# Mutating a minibinder against a Thermoprotei DUF91 domain-containing protein

Target, from the DUF91 domain-containing protein: MLIETDRAVYVVEVKVKPRHEDMGRLLSKADVVAGHYPGLRVVPILTGVLIGADVRKYAELKGVEVYSY

Starting minibinder, 90 residues: MELAEEVVFEDDEIRIIIVLRIGGIRIPVDIPAASVSYLKPLFKISLKIIEKILKEEGISDEEIEEARKEIERLFNKAIKKIKKKKKKKQ

In silico complex, binder last:
Amino acid sequence: MLIETDRAVYVVEVKVKPRHEDMGRLLSKADVVAGHYPGLRVVPILTGVLIGADVRKYAELKGVEVYSY
Amino acid sequence: MELAEEVVFEDDEIRIIIVLRIGGIRIPVDIPAASVSYLKPLFKISLKIIEKILKEEGISDEEIEEARKEIERLFNKAIKKIKKKKKKKQ
């Protein structure tokens, strides 16, 4: 889910149970988006129903906002 | 504010897509799930994020509330279509 505004680009990953590979995909998308929108804030966001502690820790380490059910 | 709705059935997934256009912002609410039981939780999380983003972008609380109501209406309509299709396969 990519949301483009005049101020920022939000890159949102929506999964039932996100894994480390989903985090890797999200971070890679955020890097590509940053290259296409220089000067805009890129905000990666991870969402899930069942977010495991390991994936949550990894998201926090990488500065990714996390939203769970 | 403009809204468009689509329900997609793929091999392993049910997908609800609601495209919101508000205040010059396009939001493709795209909810894929392997089970109908996860569609509503994922939708609720998506709404929370959308409301947060719209507030940050300066959309009024009144417009956000109107958008939320209409998105919920379309989501419920999509759920009814999915349940009706499952009943026919019994």

The site is a largely hydrophobic face formed by the target's strands and adjoining loops. The binder's first helix lies across it, placing L42, I45, I49 and I53 against a surface that includes target I3, V12, V14, T47 and Y67, with target Y10 and Y69 toward either end. The binder's third strand runs beside target I3 and T5. Nothing here comes from experiment: all structures and binding effects are computational predictions. Each variant is built on the working design, the best one so far.

1. The Y38→H variant is predicted to bind about as well as the starting design. Either ring at this position in the first helix rests against target V16, so the smaller imidazole appears to be an adequate substitute. Y38 stays.

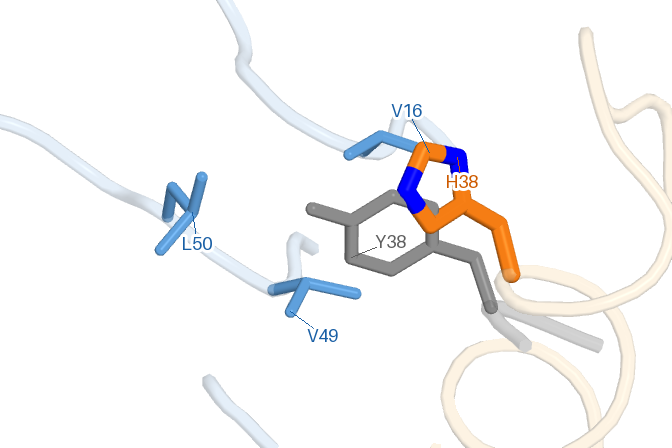
Y38→H near target V16, V49 and L50, with the old side chain gray, the new one orange and target residues blue. Throughout, dashed lines are the polar contacts of just the one model drawn; the discussion ignores those that don't recur across predictions.

2. With R26→Y, L42→R, S46→D and I53→F, the binder is expected to hold the target less avidly. The variant cannot be placed reliably, so its contacts are unknown. Binder L42 normally sits against target V14, V16 and V49, and a charge among those valines is one plausible cost.

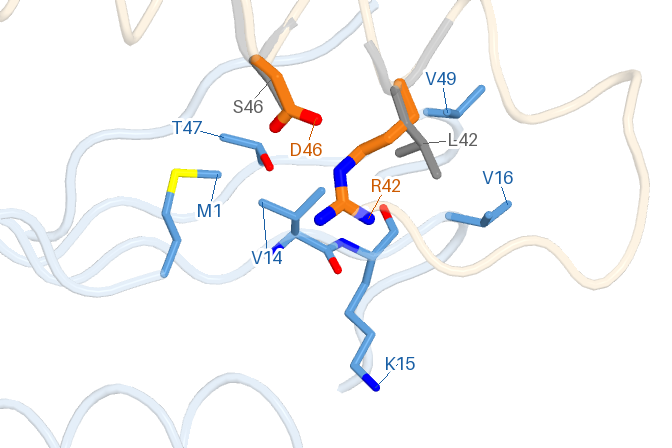
L42→R and S46→D, overlaid on the earlier pose, near target M1, V14, V16 and V49.

3. Predicted binding after I25→T, L42→I, I53→F and E57→Q is weaker. Again no dependable pose emerges. All the original residues touch the target, including I53 against target I3 and Y10, so even the conservative changes remain suspects.

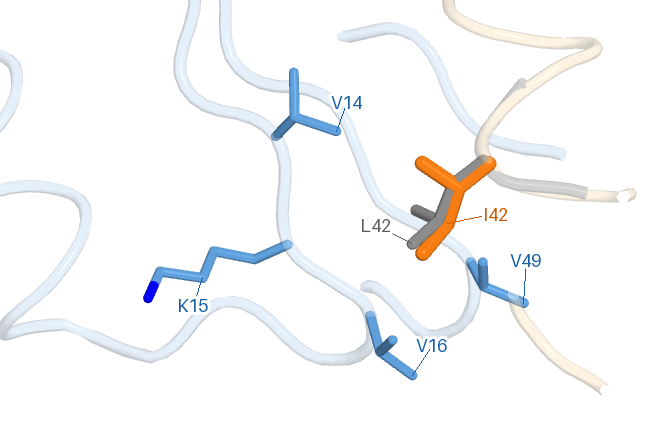
L42→I, overlaid on the earlier pose, beside target V14, V16 and V49.

4. According to the prediction, the I53→T, E56→L and E57→N variant binds worse than the working design. In that design, both glutamates hydrogen-bond to target Y10 and I53 packs against the same residue. The mutations may undermine this cluster, although the new arrangement is too uncertain to inspect.

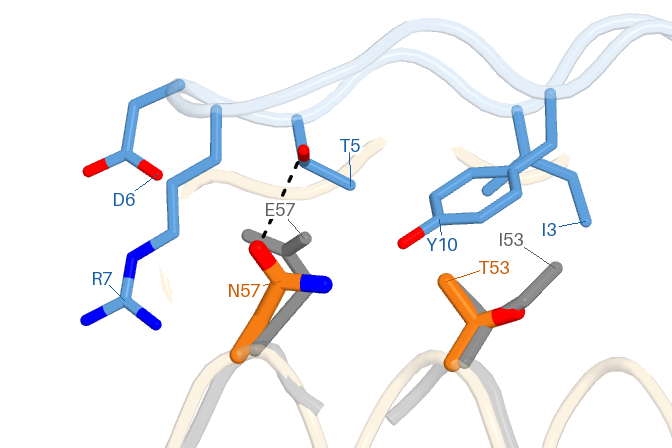
E57→N and I53→T near target I3, T5, R7 and Y10.

5. If I had to sum up the prediction for I25→M, D30→L, Y38→K and E57→Y, it would be far worse. Binder I25 and E57 originally meet target T5, and Y38 meets target V16. Disturbing both ends of the interface could be the trouble, but there is no trustworthy pose to confirm it.

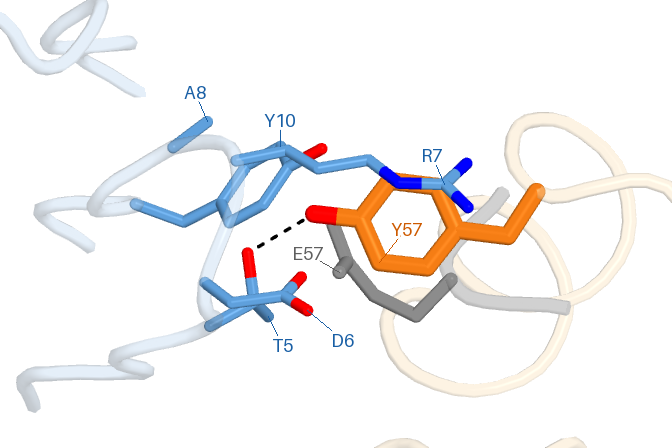
E57→Y near target T5, R7 and Y10.

6. Set against the working design, the V29→I, L42→F, S46→A and E57→D variant is computed to bind worse. Its placement is unresolved. Phenylalanine might crowd the target valines around binder position 42, and aspartate might fall short of the hydrogen bonds E57 makes to target T5 and Y10.

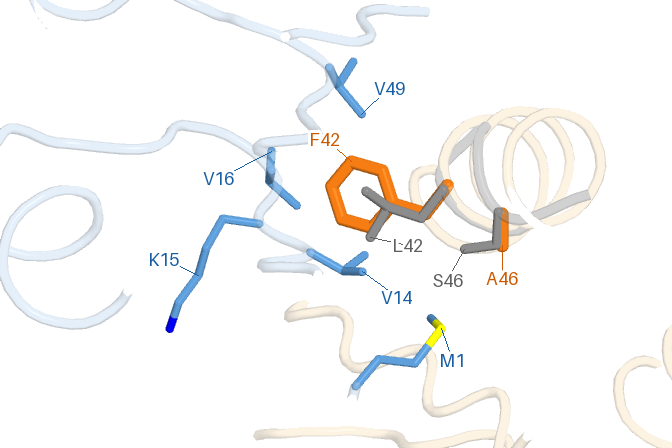
L42→F and S46→A, overlaid on the earlier pose, near target M1, V14, V16 and V49.

7. With Q in place of isoleucine, I49→Q, the binder is predicted to hold the target more avidly. Isoleucine at this mid-helix position packs against target V12, I45, T47 and Y67, whereas glutamine hydrogen-bonds to target T47 and Y69. The amide probably helps by giving partners to polar groups on an otherwise greasy face. Other contacts shift: binder I45, K48 and I50 pick up target V14, Y69 and M1 respectively, while binder Y38, P41 and K44 lose their contacts. This becomes the working design.

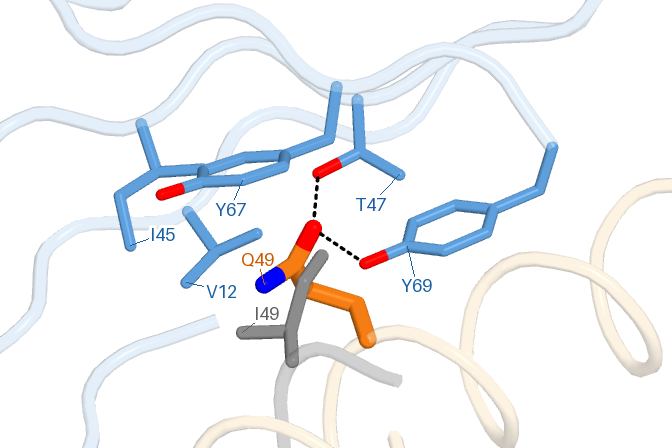
I49→Q among target V12, I45, T47, Y67 and Y69.

8. Modelled binding after P28→N, K52→R and K86→M is stronger. Unlike proline, N28 has a backbone NH, and it now forms a main-chain hydrogen bond with target L2. Binder R26 also pairs its backbone with target E4 and adds a salt bridge, so the third strand effectively extends the target's sheet. On the helix, R52 keeps lysine's packing against target Y67 and adds a hydrogen bond; position 86 makes no lasting contact. Strand pairing and arginine could each contribute, and all three mutations carry forward.

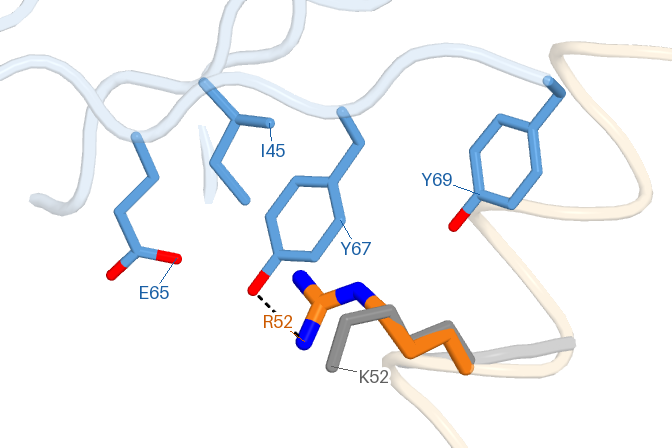
K52→R near target E65, Y67 and Y69.

9. The calculation has the Q49→M, E56→F and E57→T variant binding worse than the working design. Methionine touches more of the hydrophobic face but gives up the hydrogen bond to target T47. T57 still meets target T5 but loses glutamate's salt bridge to target R7 and hydrogen bond to target Y10. The extra packing apparently fails to repay these polar losses.

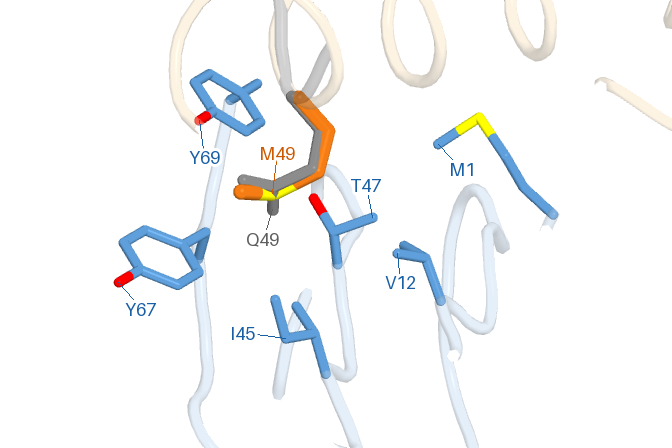
Q49→M among target M1, V12, I45, T47, Y67 and Y69.

10. In a word, the prediction for N28→F, I45→T, R52→K and E57→N is neutral. F28 preserves the backbone bond to target L2 and adds packing there. That may offset T45 losing target V49, K52 losing the hydrogen bond to target Y67, and N57 retaining only the bond to target Y10. None is kept.

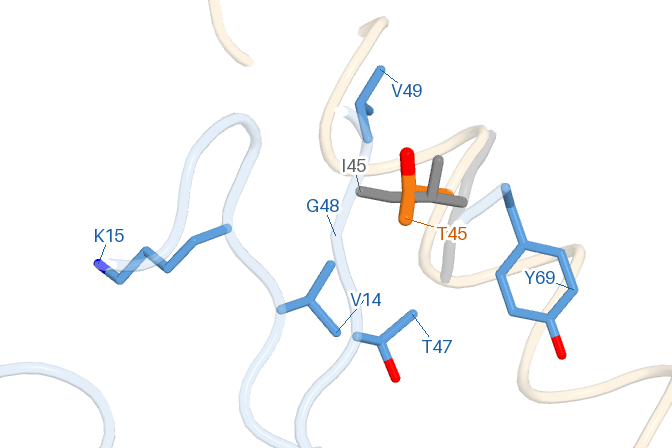
Binder I45→T near target V14, G48, V49 and Y69.

11. Compared with the working design, the E13→K, I27→V and V29→M variant is predicted to bind better. On the third strand, V27 and M29 touch target I3 and M1, just as their predecessors do, while position 13 has no persistent contact. The contacts do not explain the gain. All three mutations are retained.

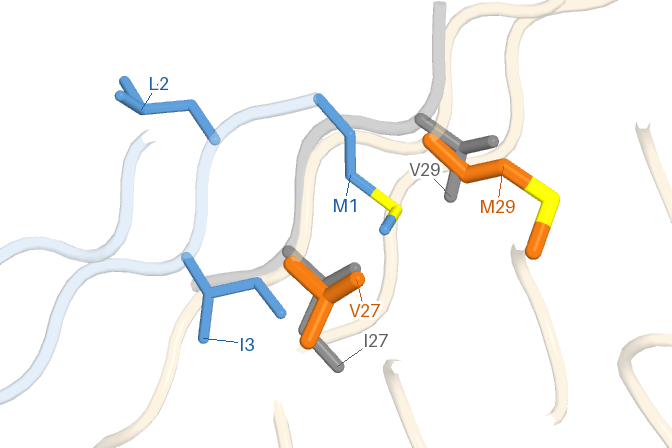
I27→V and V29→M alongside target M1, L2 and I3.

12. With N28→E, K40→R, Q49→A and I71→L, the modelled binder holds the target less avidly. E28 maintains the strand pairing, and positions 40 and 71 lie off the interface. That leaves alanine as the likeliest cause: it loses glutamine's hydrogen bond to target T47 and its packing against target M1 and Y69. Binder R52 also loses its bond to target Y67.

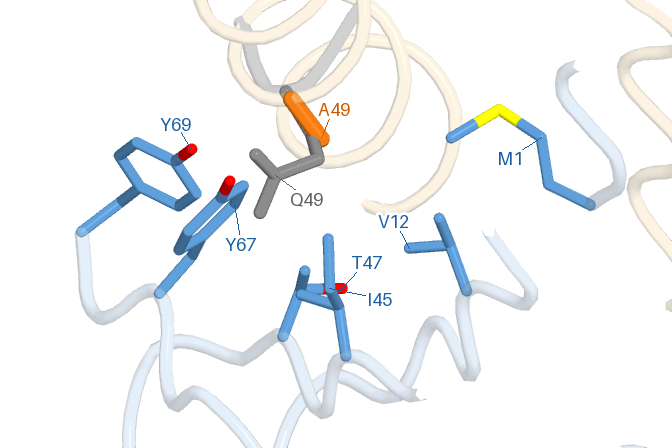
Q49→A near target M1, T47, Y67 and Y69.

13. Computed binding after L3→S, I45→L, S46→A and I50→T is stronger. L45 keeps isoleucine's contacts and also reaches target V16. A46 stays against target M1, position 50 switches from target M1 to I3, and S3 makes no stable contact. Binder Q49 and I53 additionally reach target V12 and I45 respectively. The helix seems to seat more snugly, though no single mutation can take the credit. All four join the working design.

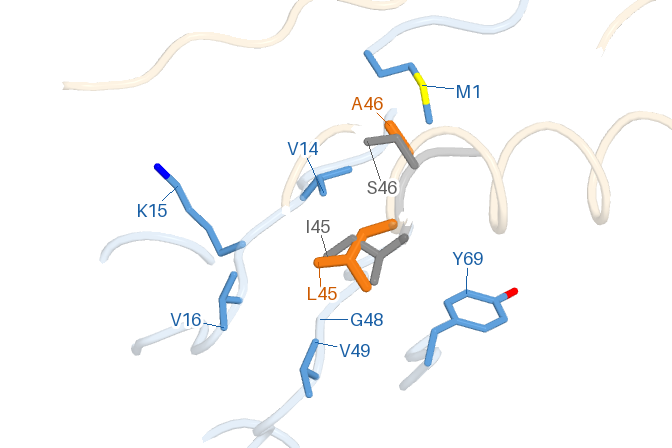
Binder I45→L and S46→A near target M1, V14, V16, V49 and Y69.

14. According to the prediction, the I53→G variant binds worse than the working design. Glycine abandons the packing against target I3, Y10 and I45, and binder T50 and R52 lose interactions too. This lone mutation argues that the patch needs filling, although glycine may also loosen the helix.

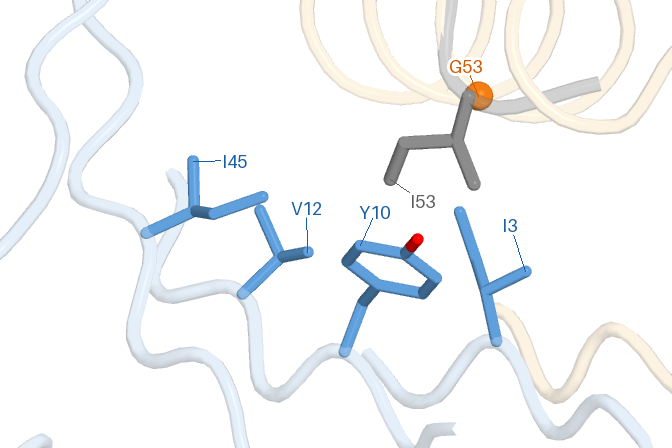
I53→G opposite target I3, Y10, V12 and I45.

15. My summary of the prediction for M29→L, L42→Y, Q49→N and I53→M is much worse. L29 and M53 keep the same partners, while Y42 loses target K15. N49 still hydrogen-bonds to target T47 but sheds the packing against target M1, V12, Y67 and Y69, suggesting that glutamine's length matters along with its amide.

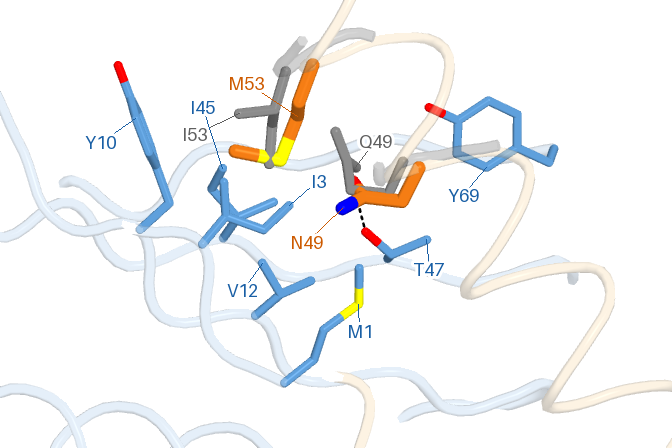
Q49→N and I53→M near target I3, Y10, V12, T47 and Y69.

16. Weighed against the working design, the L45→F, K48→E and E56→L variant is predicted to bind far worse. Despite its size, F45 loses leucine's contacts with target V16 and G48, and binder Q49 moves its hydrogen bond from target T47 to Y69. E48 still touches target Y69, and L56 loses only a glancing contact. I suspect the ring fits poorly, but the charge reversal could also matter.

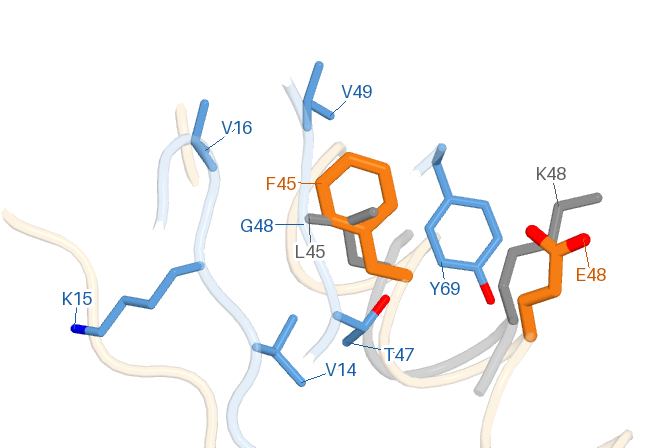
L45→F and K48→E near target V14, V16, G48 and Y69.

17. With N28→M, R52→L, I53→F and E56→K, the binder is expected to bind less avidly. L52 cannot make arginine's hydrogen bond to target Y67, although K56 supplies one. M28 and F53 add packing, yet binder Q49, T50 and E57 lose packing against target V12, I3 and Y10 respectively. The bulkier F53 may be displacing its neighbours.

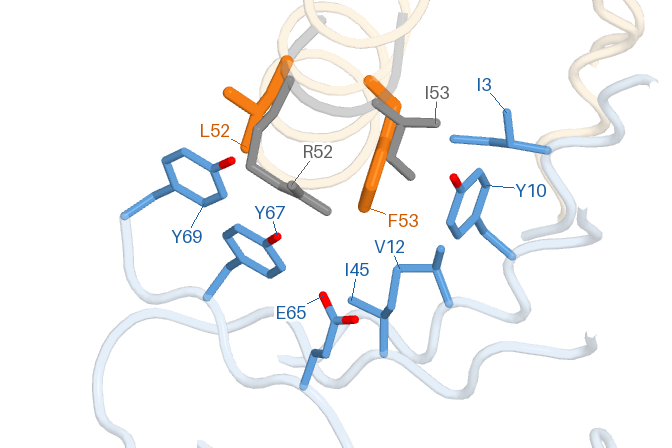
I53→F and R52→L near target I3, Y10, I45 and Y67.

18. Predicted binding after A46→Y is about the same. Tyrosine keeps the contact with target M1 and reaches target V14, while binder L42 loses target K15. There seems to be room for a ring but little reward, so A46 stays.

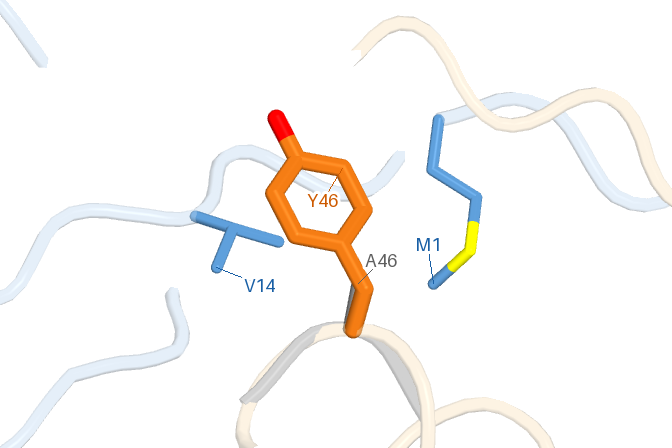
A46→Y beside target M1 and V14.

19. The calculation has the V27→R, L45→V, K48→T and I53→L variant binding far worse than the working design. R27 trades packing against target I3 for a probably repulsive approach to target R25. V45 loses target V16, G48 and V49, L53 loses target I3, and T48 stays on target Y69. The whole binder shifts, with its R15 replacing its R26 as the partner of target E4.

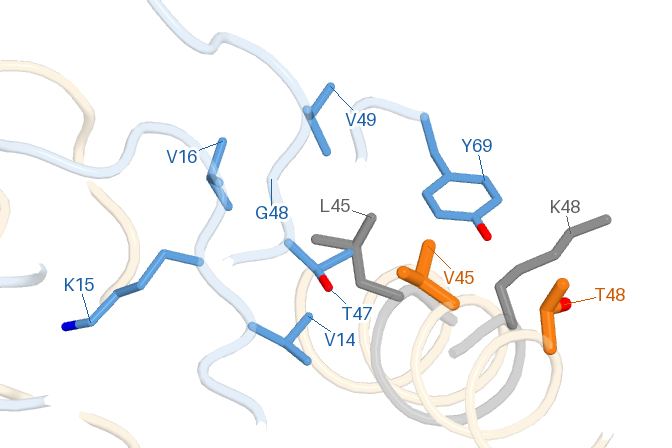
L45→V and K48→T near target V14, V16, G48, V49 and Y69.

The best design overall is variant 13, which has a confidently modelled interface and is predicted to bind far better than the start. It carries L3→S, E13→K, I27→V, P28→N, V29→M, I45→L, S46→A, I49→Q, I50→T, K52→R and K86→M.

Final sequence: MESAEEVVFEDDKIRIIIVLRIGGIRVNMDIPAASVSYLKPLFKLALKQTERILKEEGISDEEIEEARKEIERLFNKAIKKIKKKMKKKQ

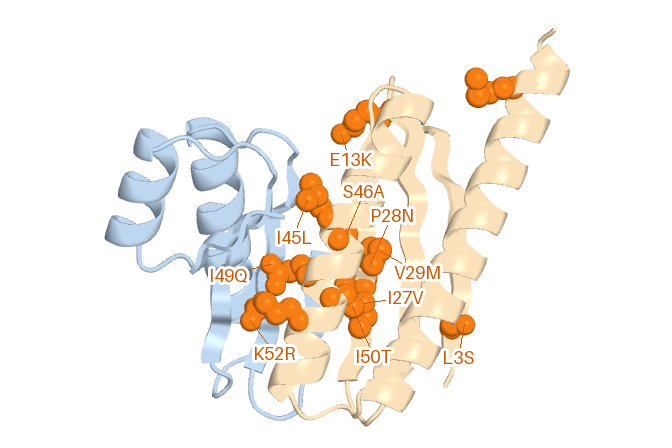
The final complex, with the target pale blue, the binder pale orange and side chains that differ from the start as orange spheres.

The predictions favor a binder that pairs a strand with the target's first strand and lays a helix across the adjoining face. On the strand, they favor R26 opposite target E4, a residue at 28 with its backbone NH available, and hydrophobic side chains at 27 and 29 over target I3 and M1.

On the helix, the clearest preferences are glutamine at 49, which hydrogen-bonds to target T47 while packing around it, and isoleucine at 53 against target I3, Y10 and I45. Combined mutations also support leucines at 42 and 45 near target V14, arginine at 52 against target Y67, and a hydrogen-bonding partner for target Y10 at 57. Binder positions 38 and 46 show some tolerance. The predictions argue against glycine at 53 and, less directly, against proline at 28, positive charge at 27 or 42, a shortened side chain at 49, and aromatic rings at 42, 45 or 53.